# An antibody Fv against a bacterial sulfurtransferase

A glutamate on a loop of this bacterial sulfurtransferase is the most distinctive residue of the binding site, met by both chains of the starting antibody Fv. Around it lie further loops and a short helical stretch. All structures and binding effects here are computed rather than measured, and they may be mistaken.

The target sequence: QLPLADIHEIETNVGREDYVVIDVREANRYKGITEPIDTVAGHIPGAINVPFMSNLDEKGMFLTDEQLREKYTAILQDYPLENRAVHCGSGITACHTLLAITAAGIPTPKLYVGSWSEWSRSNKPIATEA

The starting design: VH: EVQLQQSGPELVKPGASVKMSCKASGYTYTNLFMHWVKQKPGQGLEWIGYIYFTLGKTKYNEKFKGKATLTSDKSSSTAYMELSSLTSEDSAVYYCARRPVYRYWGQGTLVTVSA VL: DIVMTQSPATLSVTPGDRVSLSCRASQSVKDSLHWYRQKSHESPRLLIKYASTLQSGIPSRFSGSGSGSDFTLSINSVEPEDVGVYYCQNRKDDTVTFGSGTKLEIK

Predicted starting complex, target first:
């Protein structure tokens, strides 16, 4: 079963030092420069941007399991498993990153299914800085 | 590789202020919290507080409110701590450290308060 | 505020000894308890995170156990390089507390 986080868990915990929220959308959407799909540009305050395309090499192939392990160990290793969440725009590209993390041999983080689509429509704080 | 480089030692007079820095480098996709820890000579570790660069959020140990002021510069990945109204009780090594569990520590900044 | 009490204050040992260092929290901290060693004139170094998880690069002779309010750091066979002061540390509600420290020295 895929572990899930809802908007309440994200709101309560994002910005805590021992909780990490990964936004896998492209950097321009995260920074608030463009938003072709949702009502508000930007990101969840406290989330970090790890675009799902960064899991691919220059030829569009997945990085190797060892490369992915090095990358996601550096990102995740100091967070308890229950305190890791990944989201995207509306729920699909986050699964790309969850697959990459699992292929790296790292336990699967929670998916925030509602993602930016839900957050941006919930009258919650928005950030646009990198 | 992650490194925390702190500013050099300070010799200061009672009543003055001092501002020290801690520059983070070698990280890519991480939240940047910077914690500060005090250690008087021959004594234990005492947590001062933290700053979260992205949100500008700070938290202070109540003992250090009014004594320490934490700021940051996101563009240079540098955290600052200013200590005010210095007394001999402020003579210590001050460390910066980061991540939820302090995996990375700076080398320390020695502050000596002497008339 | 949580108080972290470490015992003994000083532990004098012979290389090869098996030792245990105690850390007691004034209230339950579940597994939010971490151990550091500080050698003379150096920054502290993380040994054990979350009560029992060995930090990468730390020798396997180190181990941690306990939960709630009573925690132990064990060194299976002490080596001369293990001299230093050991601190436990807790984090609760975004605040951080260190224990008083246990000094480990060689006889």
């Amino acid at each position: 079963q895929l572990p899930l986080a809802d908007i309440h868990e994200i709101e309560t915990n994002v910005g805590r030092e021992d909780y990490v929220v990964i936004d896998v959308r492209e950097a321009n959407r995260y920074k608030g420069i463009t938003e072709p799909i949702d009502t508000v540009a930007g990101h969840i305050p406290g989330a970090i941007n790890v675009p799902f395309m960064s899991n691919l090499d220059e030829k569009g192939m997945f990085l190797t399991d060892e490369q992915l392990r090095e990358k996601y160990t550096a990102i995740l290793q100091d967070y308890p498993l229950e305190n890791r969440a990944v989201h995207c725009g509306s729920g699909i590209t986050a699964c790309h990153t969850l697959l990459a993390i699992t292929a790296a041999g790292i336990p699967t983080p929670k998916l925030y299914v509602g993602s930016w689509s839900e957050w941006s429509r919930s009258n919650k704080p928005i950030a646009t800085e990198a | 590789e992650v490194q925390l480089q702190q500013s050099g030692p300070e010799l200061v007079k009672p009543g003055a202020s001092v501002k020290m820095s801690c520059k983070a480098s070698g990280y890519t996709y991480t939240n940047l919290f910077m914690h500060w820890v005090k250690q008087k000579p021959g004594q234990g570790l005492e947590w001062i507080g933290y700053i979260y660069f992205t949100l500008g959020k700070t938290k202070y140990n109540e003992k250090f409110k009014g004594k320490a002021t934490l700021t940051s510069d996101k563009s240079s990945s540098t955290a600052y701590m200013e200590l005010s109204s210095l007394t001999s009780e402020d003579s210590a090594v001050y460390y910066c450290a980061r991540r939820p569990v302090y995996r990375y520590w700076g080398q320390g900044t020695l502050v000596t308060v002497s008339a | 505020d949580i108080v972290m009490t470490q015992s003994p204050a000083t532990l004098s040992v012979t290389p090869g000894d098996r030792v245990s260092l105690s850390c007691r929290a004034s209230q339950s901290v579940k597994d939010s308890l971490h151990w550091y060693r500080q050698k003379s004139h150096e920054s502290p170094r993380l040994l054990i995170k979350y009560a029992s998880t060995l930090q990468s690069g730390i020798p396997s002779r180190f181990s941690g156990s306990g939960s709630g309010s009573d925690f132990t750091l064990s060194i299976n066979s002490v080596e001369p390089e293990d001299v230093g002061v050991y601190y436990c540390q807790n984090r609760k509600d975004d605040t951080v507390t260190f224990g008083s420290g246990t000094k480990l020295e060689i006889k």

Binder residues are marked HC (heavy chain) or LC (light chain) and numbered sequentially along each chain, not by an antibody scheme. Unmarked residues belong to the target, including that glutamate, Glu17. Each mutant is built on and compared with the reference, the best design so far.

## The Glu17 loop and its neighbours

If HC His35 to Tyr and HC Arg99 to Tyr were adopted, would they be worth keeping? No, predicted binding declines sharply. In the reference, HC His35 hydrogen-bonds to Glu17, and HC Arg99, in CDR-H3, to Tyr79. The mutant cannot be placed reliably on the target, so its contacts are unknown. Two bulky rings may disrupt this polar arrangement, but neither can be blamed alone.

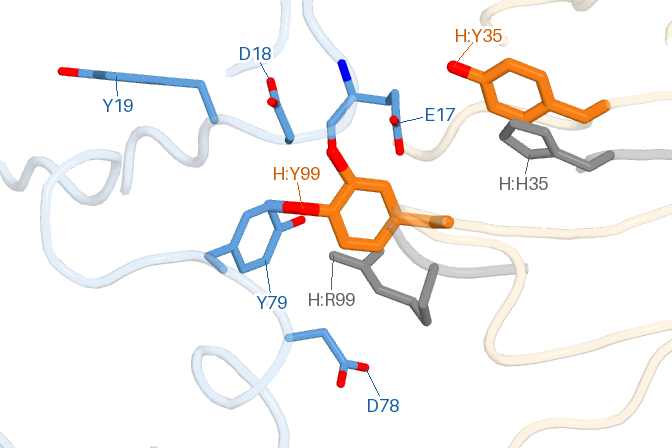
HC Arg99 to Tyr and HC His35 to Tyr near Glu17 and Tyr79, with old side chains gray, new ones orange and target residues blue. Only one of the repeated predictions is pictured each time, with dashes for its possible hydrogen bonds; the description keeps to bonds found in a majority of the models.

If I introduce HC Phe33 to Tyr and HC Arg103 to Ile, does predicted binding go down? Yes, it drops steeply, and no dependable complex emerges. HC Phe33, in CDR-H1, rests against Arg16 and Glu17, while HC Arg103, in CDR-H3, hydrogen-bonds to Gln77. Isoleucine cannot make that side-chain bond, and the added hydroxyl may crowd the loop.

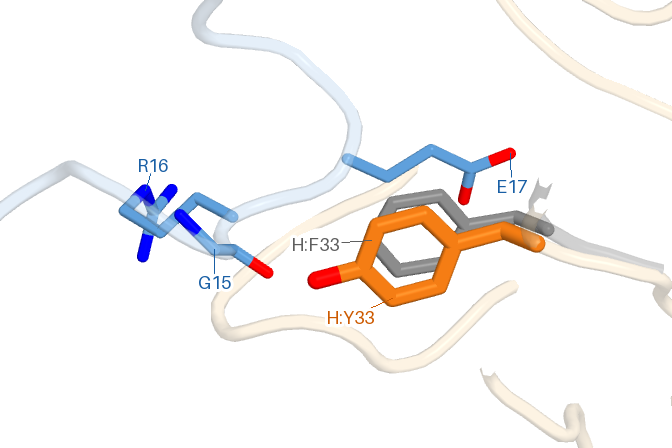
HC Phe33 to Tyr, laid onto the earlier design's pose, beside Gly15, Arg16 and Glu17.

Would you expect HC Phe33 to Val with HC Tyr52 to Asn to help the binder engage? No, the pair is predicted to hinder it severely. The mutant's position is uncertain, but it gives up the ring against Arg16 and Glu17, along with the CDR-H2 tyrosine that hydrogen-bonds to the backbone of Gly46. The smaller replacements plausibly leave gaps.

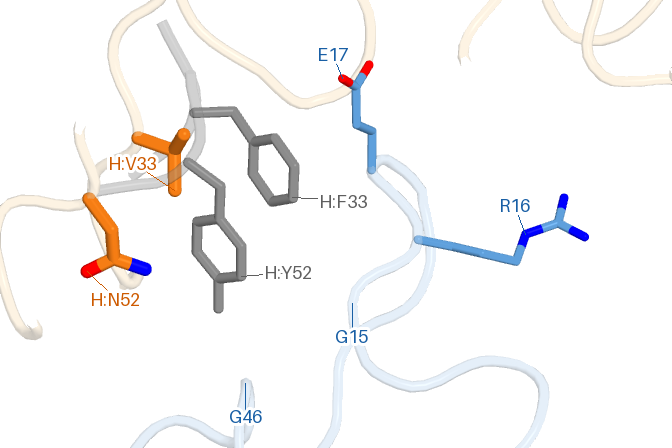
HC Phe33 to Val and HC Tyr52 to Asn beside Arg16, Glu17 and Gly46.

## The surfaces at Pro45, Ile75 and Pro80

Where does a mutant with HC Tyr29 to Asn, HC Leu55 to Met and LC Tyr50 to Leu land relative to the reference? Far below it in predicted binding, with no trustworthy placement. The original residues all cover nonpolar groups: HC Tyr29 lies on Val50 and Ile75, HC Leu55 on Pro45, and LC Tyr50 on Pro80. A short, polar asparagine seems a poor cover for valine and isoleucine, though the changes cannot be separated.

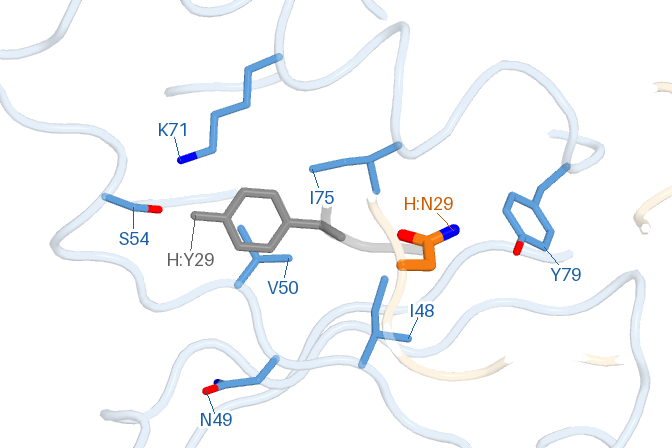
HC Tyr29 to Asn near Val50, Lys71 and Ile75.

Is a mutant with HC Leu55 to Ile, HC Arg99 to Tyr and LC Lys49 to Leu better, worse or the same? Worse, in the prediction. HC Ile55 loses hold of Pro45. HC Tyr99 trades the Tyr79 hydrogen bond for contact with Glu17, while HC Pro100 loses Glu17 and Asp18. In the framework, LC Leu49 only grazes Gln77 and Asp78, where lysine made a backbone hydrogen bond and a salt bridge, respectively. Losing a positive partner for Asp78 is a likely cost.

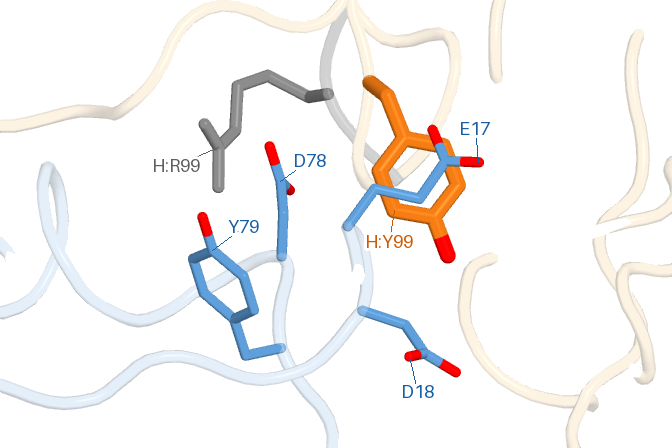
HC Arg99 to Tyr among Glu17, Asp18, Asp78 and Tyr79.

If we introduced HC Leu55 to Met and LC Ser32 to Tyr, should we expect improvement? Yes, better binding is predicted, and this mutant becomes the reference. In CDR-L1, serine had no lasting contact, whereas the longer tyrosine reaches Asn83 with a hydrogen bond. HC Met55 touches Pro45 more lightly than leucine did, so the tyrosine is the likelier, though unproven, source of the gain.

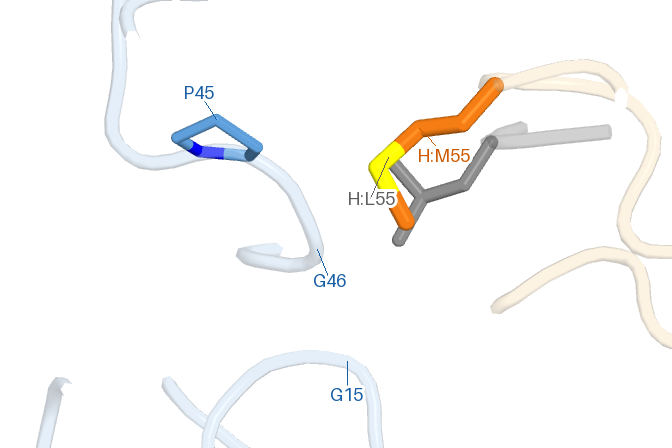
HC Leu55 to Met beside Gly15, Pro45 and Gly46.

## From Glu17 to Asp78 and Asn83

Would HC Phe33 to Trp and HC Val101 to Tyr be worth adopting? No, computed binding falls a long way, and the complex is left unresolved. In the current reference, HC Phe33 sits against Glu17 and HC Val101, in CDR-H3, against Asp78. Both changes add bulk where the chains already meet, so crowding is a reasonable guess.

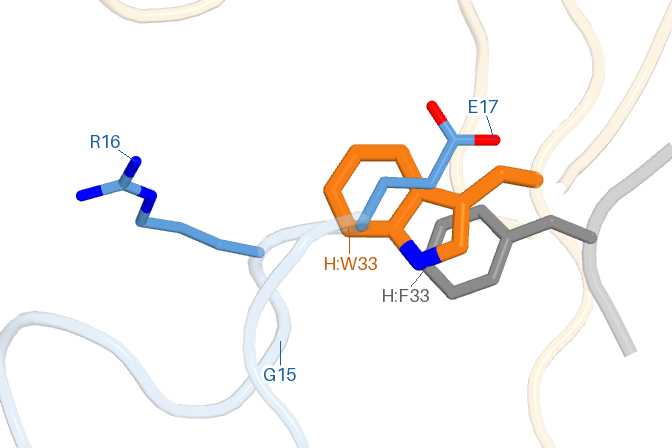
HC Phe33 to Trp next to Gly15, Arg16 and Glu17.

If I make HC Phe33 to His and LC Tyr50 to Ile, does predicted binding drop? Yes, heavily, with no reliable binding arrangement. Histidine puts a smaller, polar ring by Glu17. LC Tyr50, in CDR-L2, now hydrogen-bonds to the Asp78 backbone as well as covering Pro80, and isoleucine lacks the hydroxyl. Larger, smaller and more polar replacements for HC Phe33 have all fared badly, suggesting a close fit, although each came with another change.

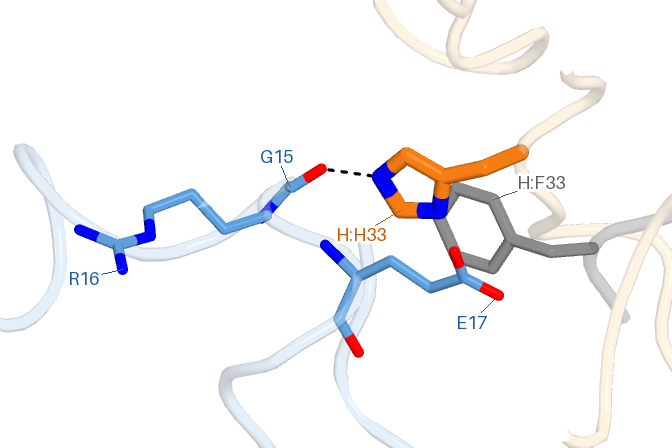
HC Phe33 to His next to Gly15, Arg16 and Glu17.

Would you expect HC Tyr52 to Thr and HC Pro100 to Lys to help? No, they should hinder modelled engagement. HC Tyr52 only brushes Gly46 in this reference, and threonine makes no stable contact. HC Pro100 nestles among Glu17, Asp18, Asp78 and Tyr79. Lysine looks attractive for such acidic surroundings, yet it keeps only Glu17 and Asp18 and forms no salt bridge. Proline's compact shape may matter more than charge here.

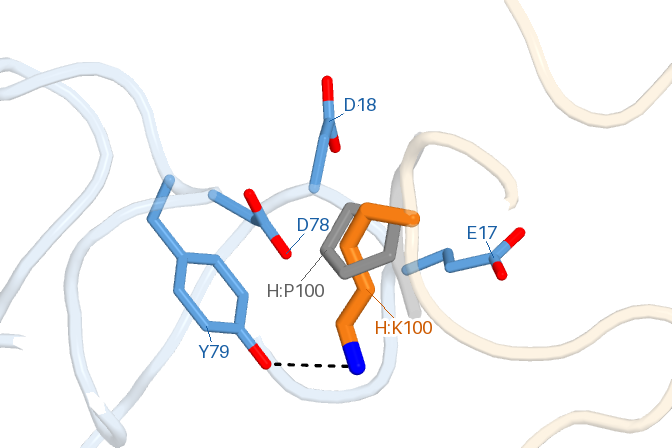
HC Pro100 to Lys among Glu17, Asp18, Asp78 and Tyr79.

Where does HC Val101 to Asp with LC Tyr32 to Phe land? Far below the reference in predicted binding. The mutant's placement is too uncertain to inspect, but chemistry offers possible reasons. Aspartate brings a negative charge to a position touching Asp78, and phenylalanine lacks the hydroxyl for the bond to Asn83.

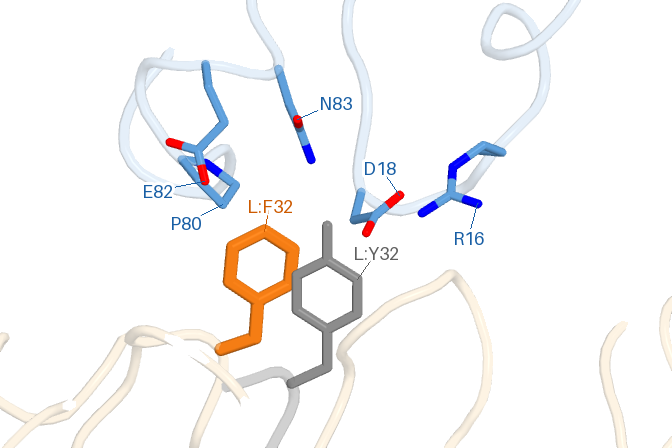
LC Tyr32 to Phe near Asp18, Pro80 and Asn83.

Is the mutant with HC Arg99 to Glu and HC Pro100 to Ala better, worse or the same? It is predicted to be worse. In this reference, HC Arg99 hydrogen-bonds to the Ala74 backbone and forms a salt bridge with Asp78. Glutamate replaces both with a like charge near Asp78, which probably repels. HC Ala100 keeps only Glu17, so, like lysine, it fails to span to Asp78 and Tyr79.

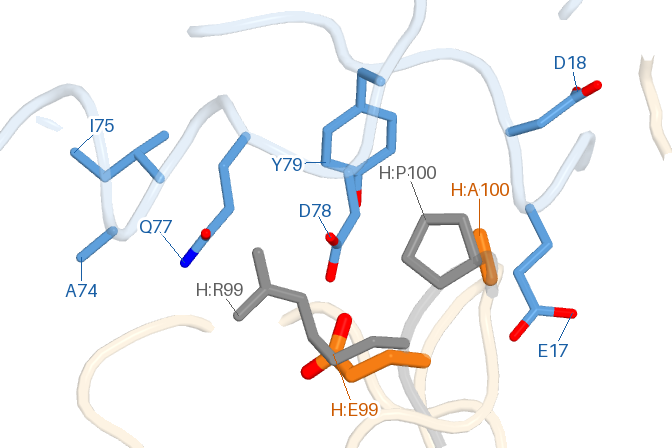
HC Pro100 to Ala and HC Arg99 to Glu near Glu17, Ala74, Asp78 and Tyr79.

Should we expect improvement from HC Tyr29 to Phe, HC Arg99 to Lys and LC Tyr32 to Trp? No, expect a large decline in computed binding, and no settled complex. Each change looks conservative, but together they alter the ring on Val50, Lys71 and Ile75, the partner of Ala74 and Asp78, and the hydroxyl that reaches Asn83. Which matters most is unclear.

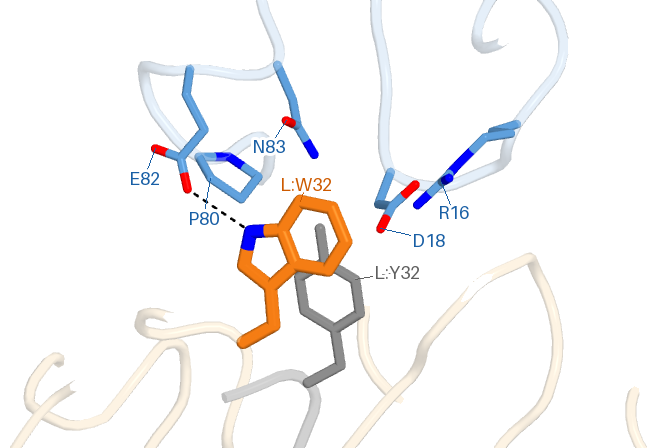
LC Tyr32 to Trp near Asp18, Pro80 and Asn83.

## The Gly46 loop and the Ile75 helix

If HC Tyr52 to Trp, HC Thr54 to Gly and LC Thr95 to Pro were adopted, would they be worth keeping? Yes, predicted binding improves, and all three enter the reference. Where tyrosine skimmed Gly46, HC Trp52 lies against both Gly15 and Gly46. Glycines leave backbone exposed, which suits a broad, flat ring. HC position 54 stays marginally in touch with Glu129, and LC position 95 has no persistent contact before or after. Tryptophan is therefore the most plausible contributor, though it is not tested alone.

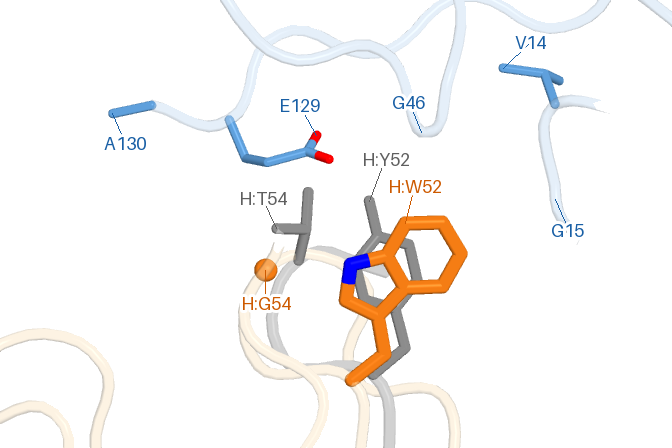
HC Tyr52 to Trp and HC Thr54 to Gly near Gly15, Gly46 and Glu129.

If I introduce HC Tyr29 to Phe and LC Asp31 to Thr, does predicted binding go down? Yes, it drops. HC Phe29 keeps Val50 and Ile75 but loses Lys71, while LC position 31 makes no steady contact either way. Elsewhere, HC Asn31 shifts from Ile48 to Gly46, HC Trp52 gains Pro45, and HC Lys74 loses its hydrogen bond to the Ala130 backbone. The tyrosine hydroxyl may help seat this side of the binder.

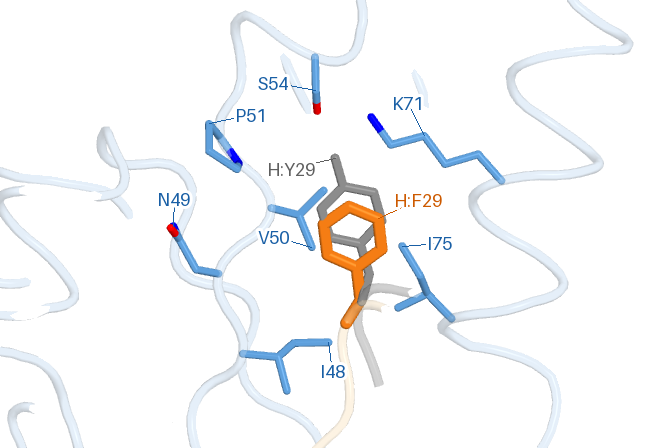
HC Tyr29 to Phe beside Val50, Lys71 and Ile75.

Would you expect HC Tyr29 to Arg and HC Arg99 to Lys to help engagement? No, the prediction is that they hinder it. HC Arg29 leaves Lys71 and Ile75 and only skims Ile48, Asn49 and Val50, suggesting that a flexible, charged chain is a poor substitute for the ring. HC Arg99 now hydrogen-bonds to the backbones of Ala74 and Ile75; lysine instead bonds to Glu17 through its own backbone. HC Asn31 again moves from Ile48 to Gly46, and a new salt bridge from HC Lys74 to Glu129 does not rescue the mutant.

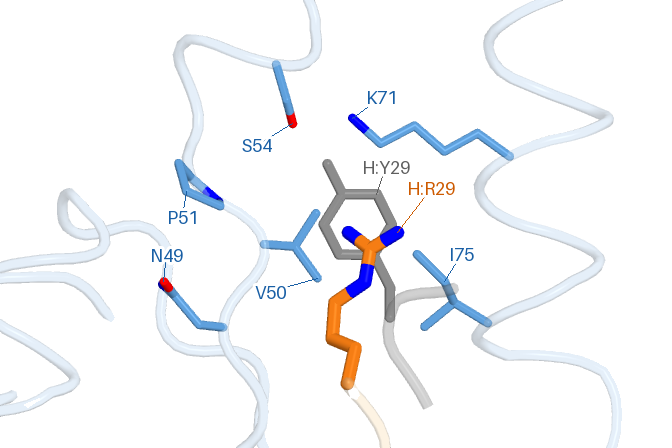
HC Tyr29 to Arg beside Asn49, Val50, Lys71 and Ile75.

Where does HC Gly54 to Ser with HC Arg99 to Gly land? Above the reference in predicted binding, so both changes are kept. HC Ser54 exchanges a faint touch on Glu129 for a hydrogen bond to the Gly46 backbone. HC Gly99 gives up Ala74 and Ile75 and bonds to Glu17 through its backbone. HC Tyr29 also gains Asn49, HC Asn31 gains Gly46, and HC Trp52 gains Pro45. Removing the arginine side chain may let the binder settle closer. However, lysine made the same Glu17 bond in a poorer mutant, so that bond alone does not guarantee a gain.

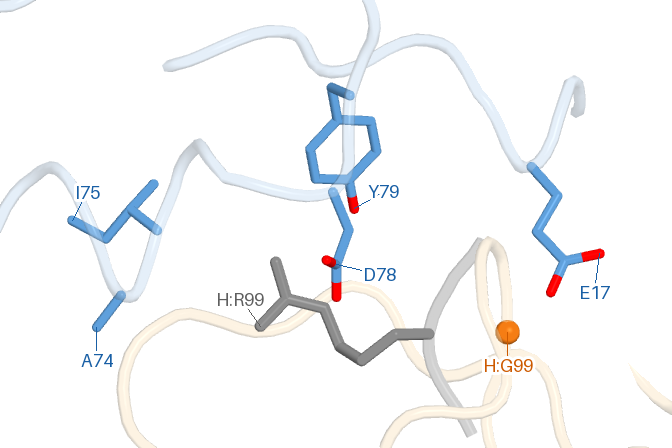
HC Arg99 to Gly near Glu17, Ala74, Ile75 and Asp78.

## The whole interface

This last mutant is the best overall, predicted to bind far better than the start, with a confidently modelled interface. It carries HC Trp52, HC Ser54, HC Met55, HC Gly99, LC Tyr32 and LC Pro95.

Its sequence: VH: EVQLQQSGPELVKPGASVKMSCKASGYTYTNLFMHWVKQKPGQGLEWIGYIWFSMGKTKYNEKFKGKATLTSDKSSSTAYMELSSLTSEDSAVYYCARGPVYRYWGQGTLVTVSA VL: DIVMTQSPATLSVTPGDRVSLSCRASQSVKDYLHWYRQKSHESPRLLIKYASTLQSGIPSRFSGSGSGSDFTLSINSVEPEDVGVYYCQNRKDDPVTFGSGTKLEIK

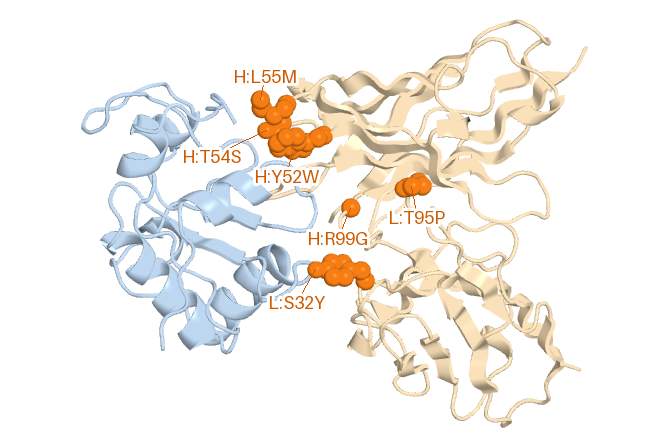
The final complex, with the target pale blue, the binder pale orange and the side chains that differ from the start as orange spheres.

Since changes always came in groups, preferences at single positions are inferences. At Glu17, the predictions favor a ring from HC Phe33, hydrogen bonds from HC His35 and the HC Gly99 backbone, and a salt bridge from LC Arg91. Compact HC Pro100 links Glu17 to Asp78 and Tyr79. Gln77 and Asp78 suit the positive side chains of LC Lys49 and HC Arg103, with small, nonpolar HC Val101 alongside.

The flanks favor aromatic rings: HC Tyr29 on Val50, Lys71 and Ile75, LC Tyr50 on Pro80, and HC Trp52 across Gly15, Pro45 and Gly46. HC Met55 adds cover for Pro45, while small polar HC Asn31 and HC Ser54 bond to the Gly46 backbone. LC Tyr32 is retained, though its Asn83 bond is not among the final contacts.

The predictions argue against acidic side chains near Asp78, extra bulk at HC position 101, tyrosine at HC position 99, shrinking the flanking rings or removing their hydroxyls, and replacing HC Phe33 or HC Pro100.